# Designing a minibinder for a Leptonema response regulator receiver protein

An isoleucine offers its branched, nonpolar side chain from a loop of the target, the response regulator receiver protein from Leptonema. The site runs from this loop to neighboring helices edged with charged residues. All structures here are modeled, so every effect on binding is a prediction, not a measurement.

Target sequence: MQAKFLICDDQKIRVQEIRQFLGANPKYTIVETFTNGREVADWVKRNPGKADVLILDIIMPVMDGYAAFFEIKQADPKLKVYFVSVENSPPLVKELAAQGAVGFSPKPLDRDKFVEKIKQIVGF

Starting binder, 90 residues: QPYSPVQQAFVEEYAEASGELFRQMRNAKSLEEAYAIFRLVPRALYRTFRKYAPQMTEEEQDQVFLALFRALRDRYQAVYNEIKRRLAQQ

Predicted complex (target, then binder):
């Protein structure tokens, strides 16, 4: 069994951190990384079904992650979207879950908690 | 439903902080500069929310926070597009 990941965060350091945390599991593959919501939304439109999970920041230039999430759900309803954000106000977390997000982790990421939640979502 | 006094105080404090930031953003000389200023707006929202949240019910928190979050995103998009059009005319 394999799980294919997309990572979208405007800070390259955060992309590398998430890459490192996911990379500890040889069953996980990083397919592509992005630095804004426009890029990832366009990629998903062109490549539906090519990834299993998107790790997505909220506040980004060009197009924020909340806007990208809605475009992505239309383009690939099966793509699981997991949010990572500096602020995790409960109303926002509840809203994202109600809109179909599979998970949420606050920044700075706790490796063990993040990896545990990803394992629950993909099953390994 | 109309806002409670605590919700209104939250809105007013956030509006003062964010208004100055959006004014600065409109004067940005590039889209990158505009975004650098914009990143401070969600911080102001979350900081102000943490201040007032203990004084609000969960329903009050949800109502006012999500309205302000939607508004900041709409305003960012409007100002971003305004700056983009201005720069394209140069």
């Amino acid at each position: 069994m394999q799980a294919k990941f997309l990572i979208c965060d405007d800070q390259k350091i955060r992309v590398q951190e998430i890459r490192q945390f996911l990379g500890a599991n040889p069953k996980y593959t990083i397919v592509e990384t992005f630095t804004n919501g426009r890029e990832v939304a366009d990629w998903v439109k062109r490549n539906p079904g090519k990834a299993d999970v998107l790790i997505l920041d909220i506040i980004m230039p060009v197009m924020d992650g909340y806007a990208a999430f809605f475009e992505i759900k239309q383009a690939d309803p099966k793509l699981k979207v997991y949010f990572v954000s500096v602020e995790n106000s409960p109303p926002l977390v509840k809203e994202l879950a109600a809109q179909g997000a599979v998970g949420f982790s606050p920044k700075p990421l706790d490796r063990d908690k993040f990896v545990e939640k990803i394992k629950q979502i993909v099953g390994f | 439903q109309p806002y409670s006094p605590v919700q209104q105080a939250f809105v007013e404090e956030y509006a003062e902080a964010s208004g100055e930031l959006f004014r600065q953003m409109r004067n940005a000389k590039s889209l990158e500069e505009a975004y650098a200023i914009f990143r401070l707006v969600p911080r102001a929202l979350y900081r102000t929310f943490r201040k007032y949240a203990p004084q609000m019910t969960e329903e009050e928190q949800d109502q006012v926070f999500l309205a302000l979050f939607r508004a900041l995103r709409d305003r960012y998009q409007a100002v971003y597009n305004e700056i983009k059009r201005r720069l394209a005319q140069q």

The binder meets the site with its second and third helices. Each step edits the template, meaning the best design so far, and is compared with it. Edits always refer to binder residues.

## The third helix and the target loop

Step 1 sets p.Phe38Thr + p.Leu66Phe + p.Phe69Arg against the starting design, and the predicted advantage goes to the latter. In it, binder Phe38 rests on target Ile59, Leu66 on target Pro91 and Glu95, and Phe69 on target Tyr66 and Leu92. The variant cannot be placed reliably. A charge in Phe69's nonpolar seat is one plausible cause.

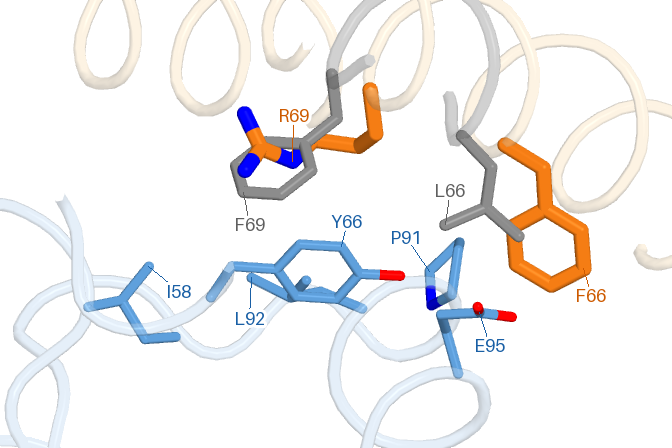
Edits p.Phe69Arg and p.Leu66Phe overlaid on the earlier pose near target Tyr66, Pro91, Leu92 and Glu95, with old side chains gray, new ones orange and target residues blue. Throughout, dashed lines are the polar contacts of just the one model drawn; the text goes by what most predictions agree on, which may be fewer bonds.

In step 2, p.Arg73Ser intensifies predicted engagement and enters the template. Arginine lay against target Asp64 and Tyr66, pairing with the aspartate; serine simply hydrogen-bonds to Asp64. Binder Arg39 loses its salt bridge to target Asp10, but Arg70 gains target Tyr66 and Glu95, and Tyr76 gains target Pro61. The smaller side chain may let the helix settle closer.

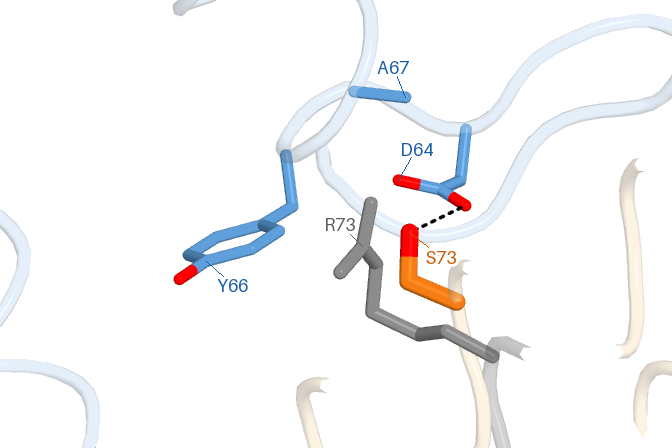
Edit p.Arg73Ser beside target Asp64, Tyr66 and Ala67.

Step 3, p.Tyr35Glu + p.Tyr76Trp, sends predicted affinity down. Binder Tyr35 covered target Ile59 through Pro61 and hydrogen-bonded to Asp10 and the loop backbone, while Tyr76 covered target Pro61 through Met63 with backbone bonds of its own. Both replacements keep only Pro61, suggesting that the loop is now poorly covered.

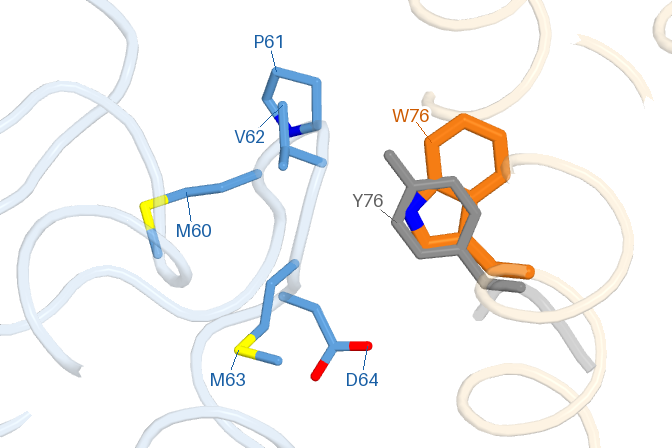
Edit p.Tyr76Trp beside target Met60 through Asp64.

With p.Gln77Leu in step 4, modeled binding weakens. Glutamine hydrogen-bonded to the backbone of target Val62 and leaned on Met63. Leucine has no polar group to make that bond and only grazes Val62.

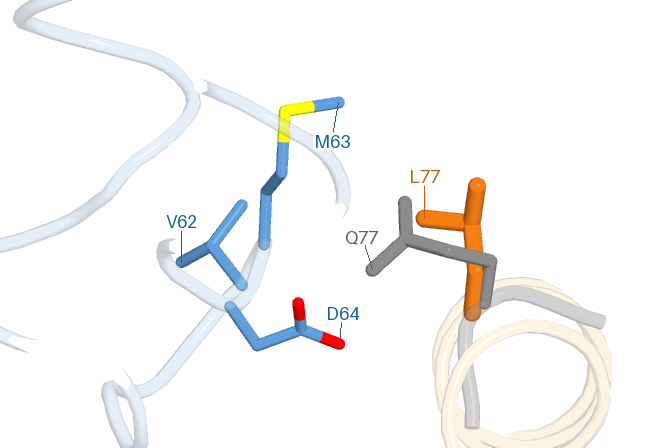
Edit p.Gln77Leu beside target Val62, Met63 and Asp64.

Step 5 compares p.Ser73Arg + p.Tyr80Ile with the template, which holds a large predicted advantage. The edits replace the serine bonded to target Asp64 and the ring lying on target Val62, and no dependable pose emerges. Arginine already fared worse in this position, though the isoleucine may add to the loss.

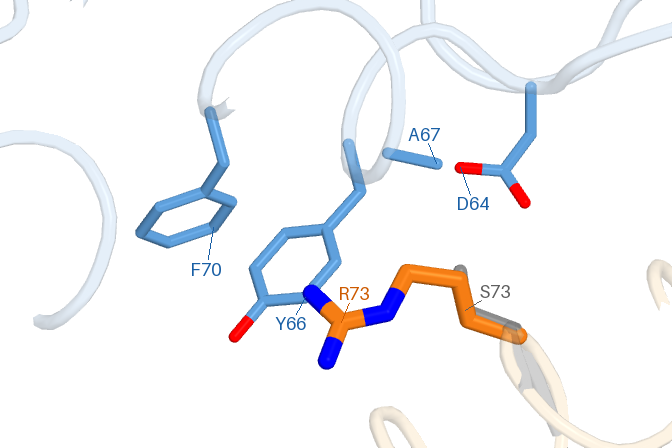
Edit p.Ser73Arg overlaid on the earlier pose near target Asp64, Tyr66, Ala67 and Phe70.

## The two ends of the interface

In step 6, predicted engagement persists essentially unchanged with p.Asp62Gly, and the template stays. The salt bridge to target Lys94 disappears, glycine merely brushes target Pro91, and binder Phe38 picks up target Ile59. The bridge seems dispensable here, perhaps because binder Glu58 also pairs with that lysine.

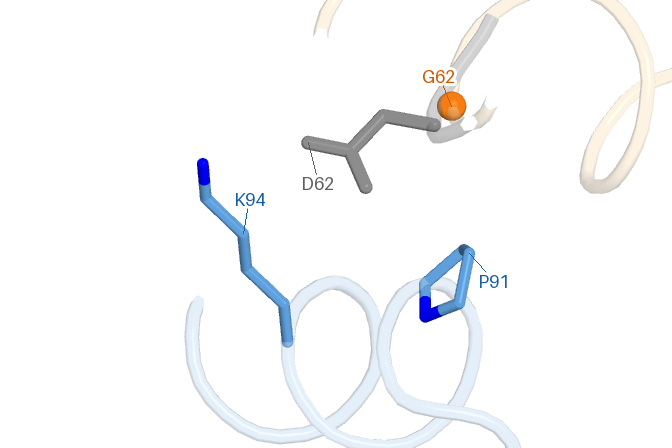
Edit p.Asp62Gly beside target Pro91 and Lys94.

Step 7, p.Phe65Val + p.Gln77Asn, drops predicted affinity sharply and leaves the binder's placement uncertain. Binder Phe65 spanned target Ser89, Pro91 and Leu92, and Gln77 reached the backbone of target Val62. Both replacements are shorter and may fall short of those partners.

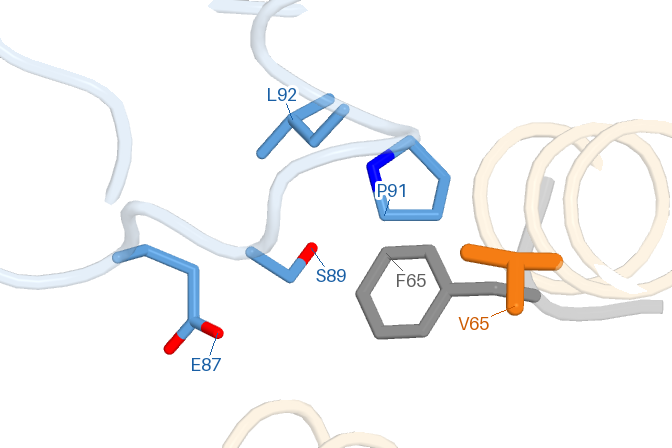
Edit p.Phe65Val beside target Glu87, Ser89, Pro91 and Leu92.

With p.Tyr35Phe + p.Tyr80His in step 8, modeled binding improves, and both edits carry forward. Phenylalanine gives up the hydrogen bonds to target Asp10 and the Ile59 backbone but still covers Ile59, Met60 and Pro61. Histidine rests on target Val62, as tyrosine did. The ring at binder position 35 appears to matter more than its hydroxyl, though neither edit can be credited alone.

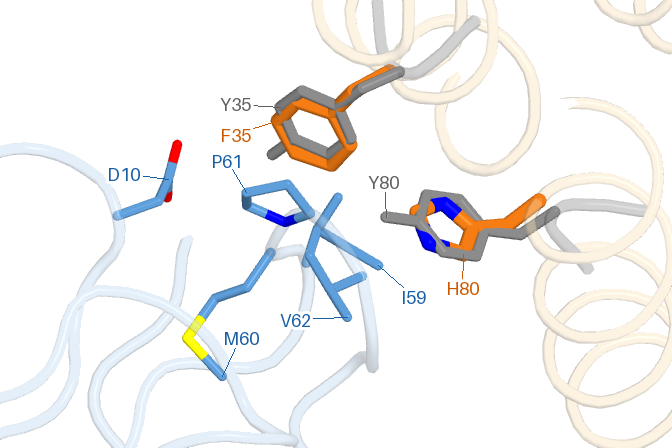
Edits p.Tyr35Phe and p.Tyr80His beside target Asp10 and Ile59 through Val62.

In step 9, p.Glu58Lys + p.Gln77Asp versus the template gives the template a wide predicted lead, with no trustworthy pose for the variant. Lysine puts a like charge where glutamate paired with target Lys94. Aspartate cannot donate glutamine's hydrogen bond to the target Val62 backbone. Either could be costly.

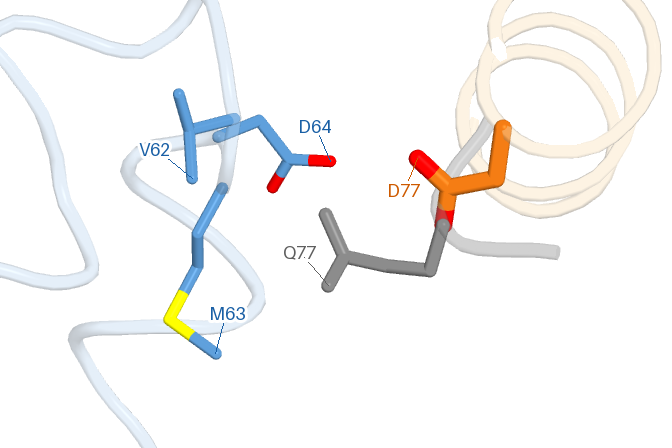
Edit p.Gln77Asp beside target Val62, Met63 and Asp64.

## Around target Pro91 and Lys94

In step 10, predicted engagement wanes steeply with p.Tyr46His + p.Glu58Tyr + p.Leu66Trp. Binder Tyr46 contacted target Glu87 and Ser89, Glu58 paired with target Lys94, and Leu66 fitted against target Pro91 and Glu95. Lost charge pairing or crowding by tryptophan could contribute, but the pose is too uncertain to tell.

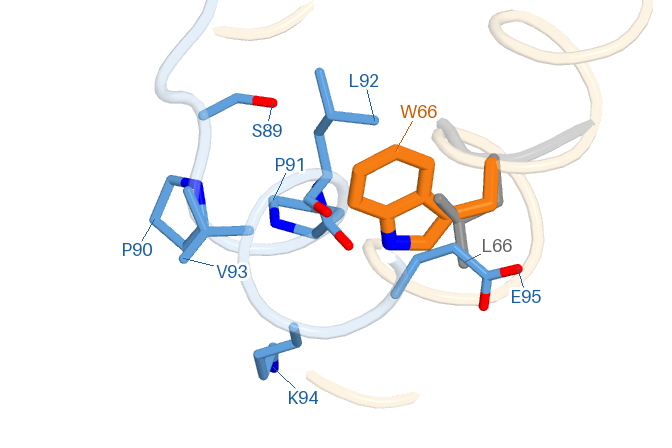
Edit p.Leu66Trp overlaid on the earlier pose near target Ser89 through Glu95.

Step 11, p.Asp62Asn, lowers predicted affinity. The neutral amide loses the salt bridge and only skims target Pro91 and Lys94. Glycine lost the same bridge without penalty on an earlier template, so the contacts do not fully explain this result.

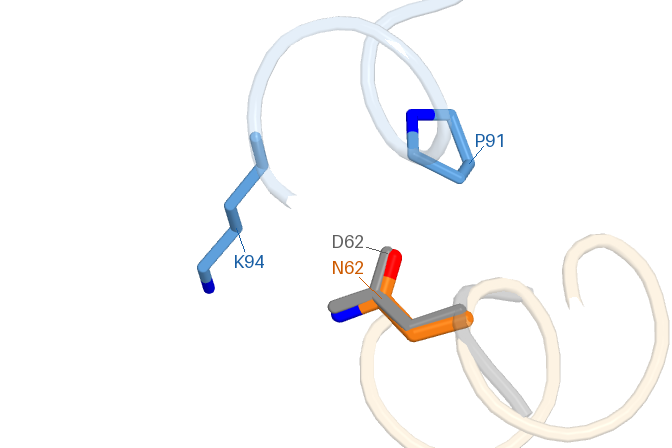
Edit p.Asp62Asn beside target Pro91 and Lys94.

## The second helix and outlying positions

With p.Phe38Tyr + p.Gln63Arg in step 12, modeled binding improves, and the pair joins the template. Phenylalanine sat against target Ile59, whereas tyrosine only lightly touches Ile59 and Asp64. Binder position 63 has no stable target contact before or after. The contacts leave this gain unexplained.

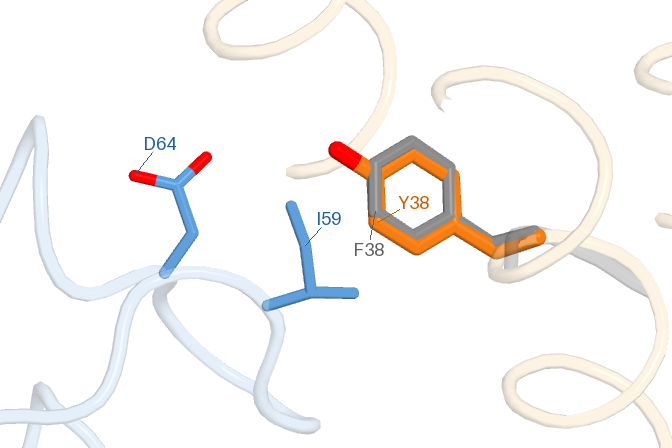
Edit p.Phe38Tyr beside target Ile59 and Asp64.

Step 13, p.Val11Ala versus the template, is a predicted tie and is not kept. Neither side chain, on the binder's first helix, engages the target steadily. Binder Phe35 loses a contact with target Asp10 at no evident cost.

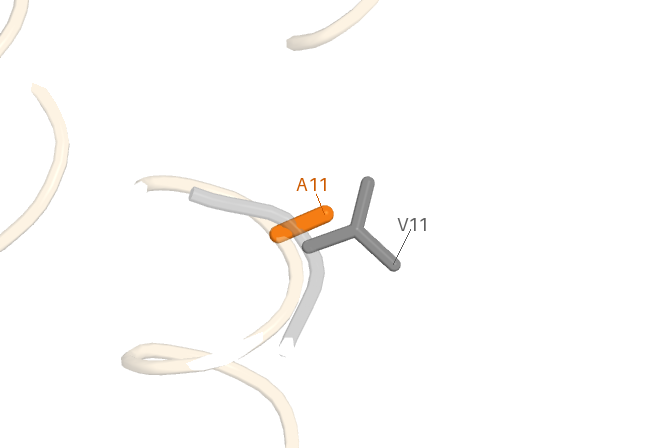
Edit p.Val11Ala, with no target residue near enough to draw.

In step 14, p.Pro42Ala + p.Tyr46Phe + p.Asp74Ala intensifies predicted engagement, and the variant becomes the template. Binder Phe46 spreads across target Glu87, Asn88, Ser89 and Leu92, where tyrosine held only Ser89. Ala42 eases off target Ile59, while binder Tyr38 now settles on Ile59 and hydrogen-bonds to Asp64. Binder position 74 still has no steady partner. Better seating of the rings, perhaps helped by removing a proline from the helix, may explain the joint gain.

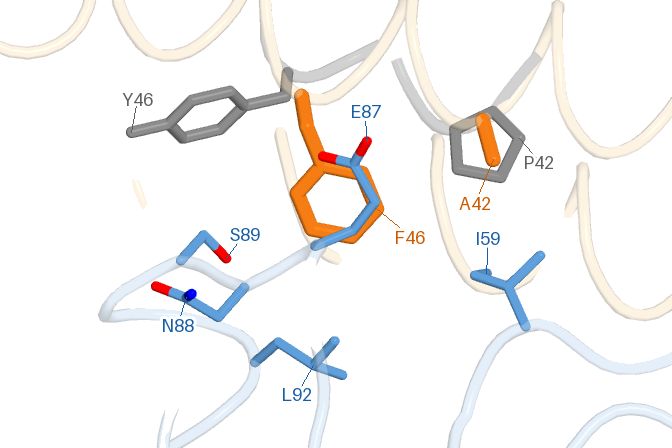
Edits p.Tyr46Phe and p.Pro42Ala beside target Ile59, Glu87, Asn88, Ser89 and Leu92.

## Around target Asp64 and Tyr66

Step 15, p.Leu66Met, leaves predicted affinity about flat, so leucine stays. Flexible methionine keeps target Pro91 and Glu95 and also reaches Tyr66 and Leu92, while binder Asp62 adds packing on target Lys94. Touching more of the target brings no clear benefit here.

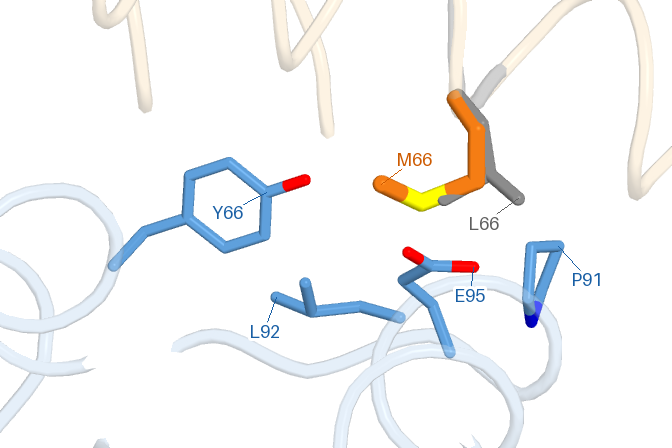
Edit p.Leu66Met beside target Tyr66, Pro91, Leu92 and Glu95.

With p.Ser73Ile in step 16, modeled binding weakens. Isoleucine presses on target Asp64 and Tyr66 but cannot make serine's hydrogen bond, and binder Tyr38 loses its hold on Asp64 too. Together with the arginine results, this suggests that the spot suits a small polar residue.

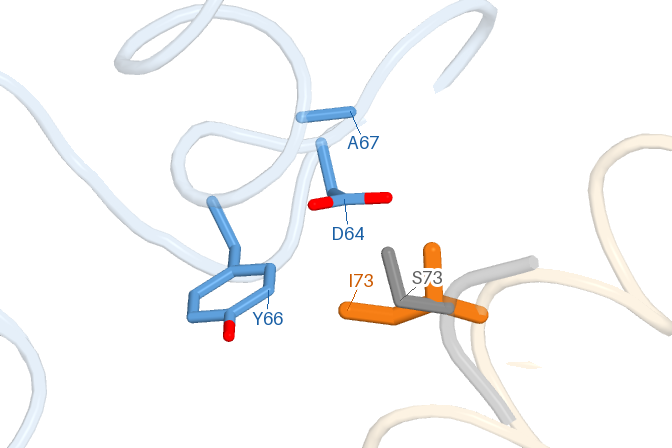
Edit p.Ser73Ile beside target Asp64, Tyr66 and Ala67.

Step 17 sets p.Tyr38Arg + p.Asp62Asn against the template, and the template has the predicted advantage. Arginine keeps target Ile59 and trades tyrosine's hydrogen bond to Asp64 for a salt bridge, while asparagine again loses target Lys94. Since p.Asp62Asn was unfavorable alone, the arginine is not necessarily to blame.

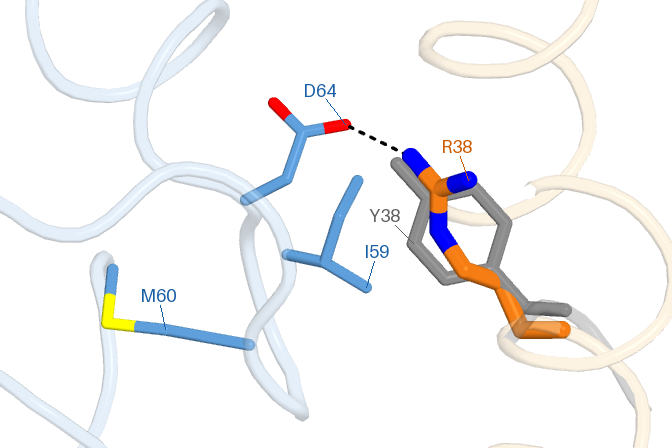
Edit p.Tyr38Arg beside target Ile59, Met60 and Asp64.

## Along the target loop and its flanks

In step 18, predicted engagement wanes greatly with p.Phe35Gln + p.Phe49Ile + p.Arg70Glu. Glutamine hydrogen-bonds to target Asp10 and keeps Pro61 but uncovers Ile59 and Met60. Isoleucine loses target Pro91 and scarcely reaches Ser89. Glutamate still lies on target Tyr66 but forfeits arginine's hydrogen bond to it and the salt bridge to Glu95. New contacts from binder Arg39 and Phe65 apparently cannot compensate.

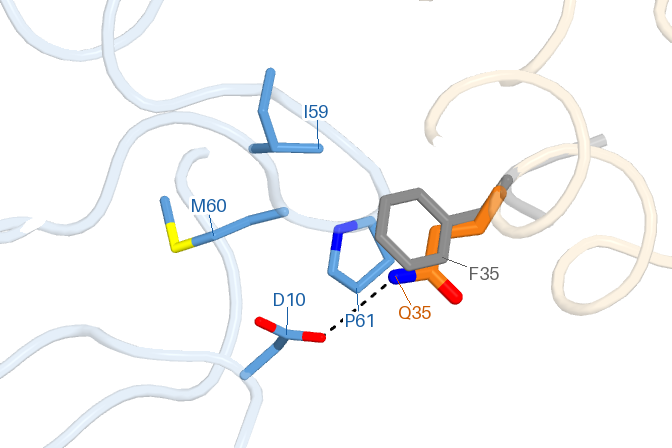
Edit p.Phe35Gln beside target Asp10, Ile59, Met60 and Pro61.

Step 19, p.Tyr38Asn + p.Ala42Met + p.Gln77Trp, moves predicted affinity down. Methionine sits more firmly on target Ile59 than alanine did, and tryptophan lies on target Val62 and Met63, which glutamine only grazes in this template. Asparagine, however, loses tyrosine's contacts with target Ile59 and Asp64, which may outweigh the added packing.

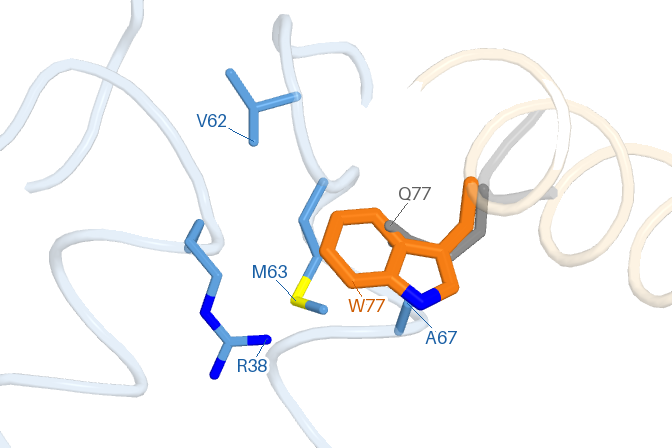
Edit p.Gln77Trp beside target Arg38, Val62, Met63 and Ala67.

## What the target asks of a binder

The best design is the template from step 14, predicted to bind far better than the start and modeled with a confident interface. It carries p.Tyr35Phe + p.Phe38Tyr + p.Pro42Ala + p.Tyr46Phe + p.Gln63Arg + p.Arg73Ser + p.Asp74Ala + p.Tyr80His.

Final binder: QPYSPVQQAFVEEYAEASGELFRQMRNAKSLEEAFAIYRLVARALFRTFRKYAPQMTEEEQDRVFLALFRALSARYQAVHNEIKRRLAQQ

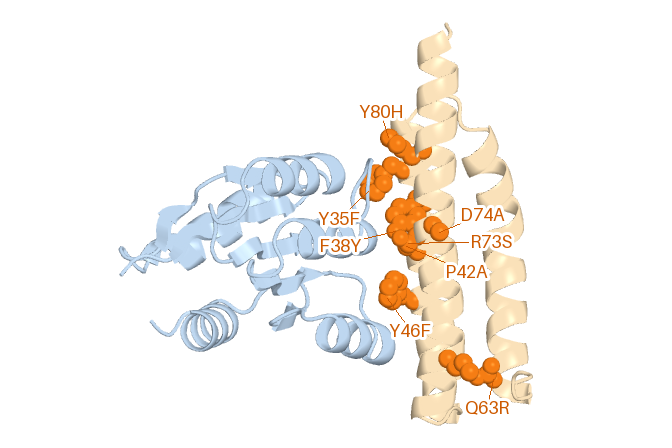
The whole final complex, with the target pale blue, the binder pale orange and side chains that differ from the start as orange spheres.

The predictions favor aromatic cover over two patches. Binder Phe35, Tyr38, Tyr76 and His80 line the target loop from Ile59 to Val62. Binder Phe46, Phe49, Phe65 and Phe69 cover the surface around target Ser89, Pro91 and Leu92, with leucine or methionine at binder position 66. Support for the individual rings comes from combined edits and is correspondingly less certain.

Among polar contacts, the models favor small Ser73 and the Tyr38 hydroxyl facing target Asp64, Arg70 facing target Tyr66 and Glu95, and acidic residues at binder positions 58 and 62 facing target Lys94, although glycine is tolerated at 62. Hydrogen bonding to target Asp10 appears optional.

The predictions argue against bulk at binder position 73, asparagine at 62 and leucine in place of Gln77. More tentatively, they disfavor reversing the charges at 58 and 70, or trading the interface rings for small or charged side chains.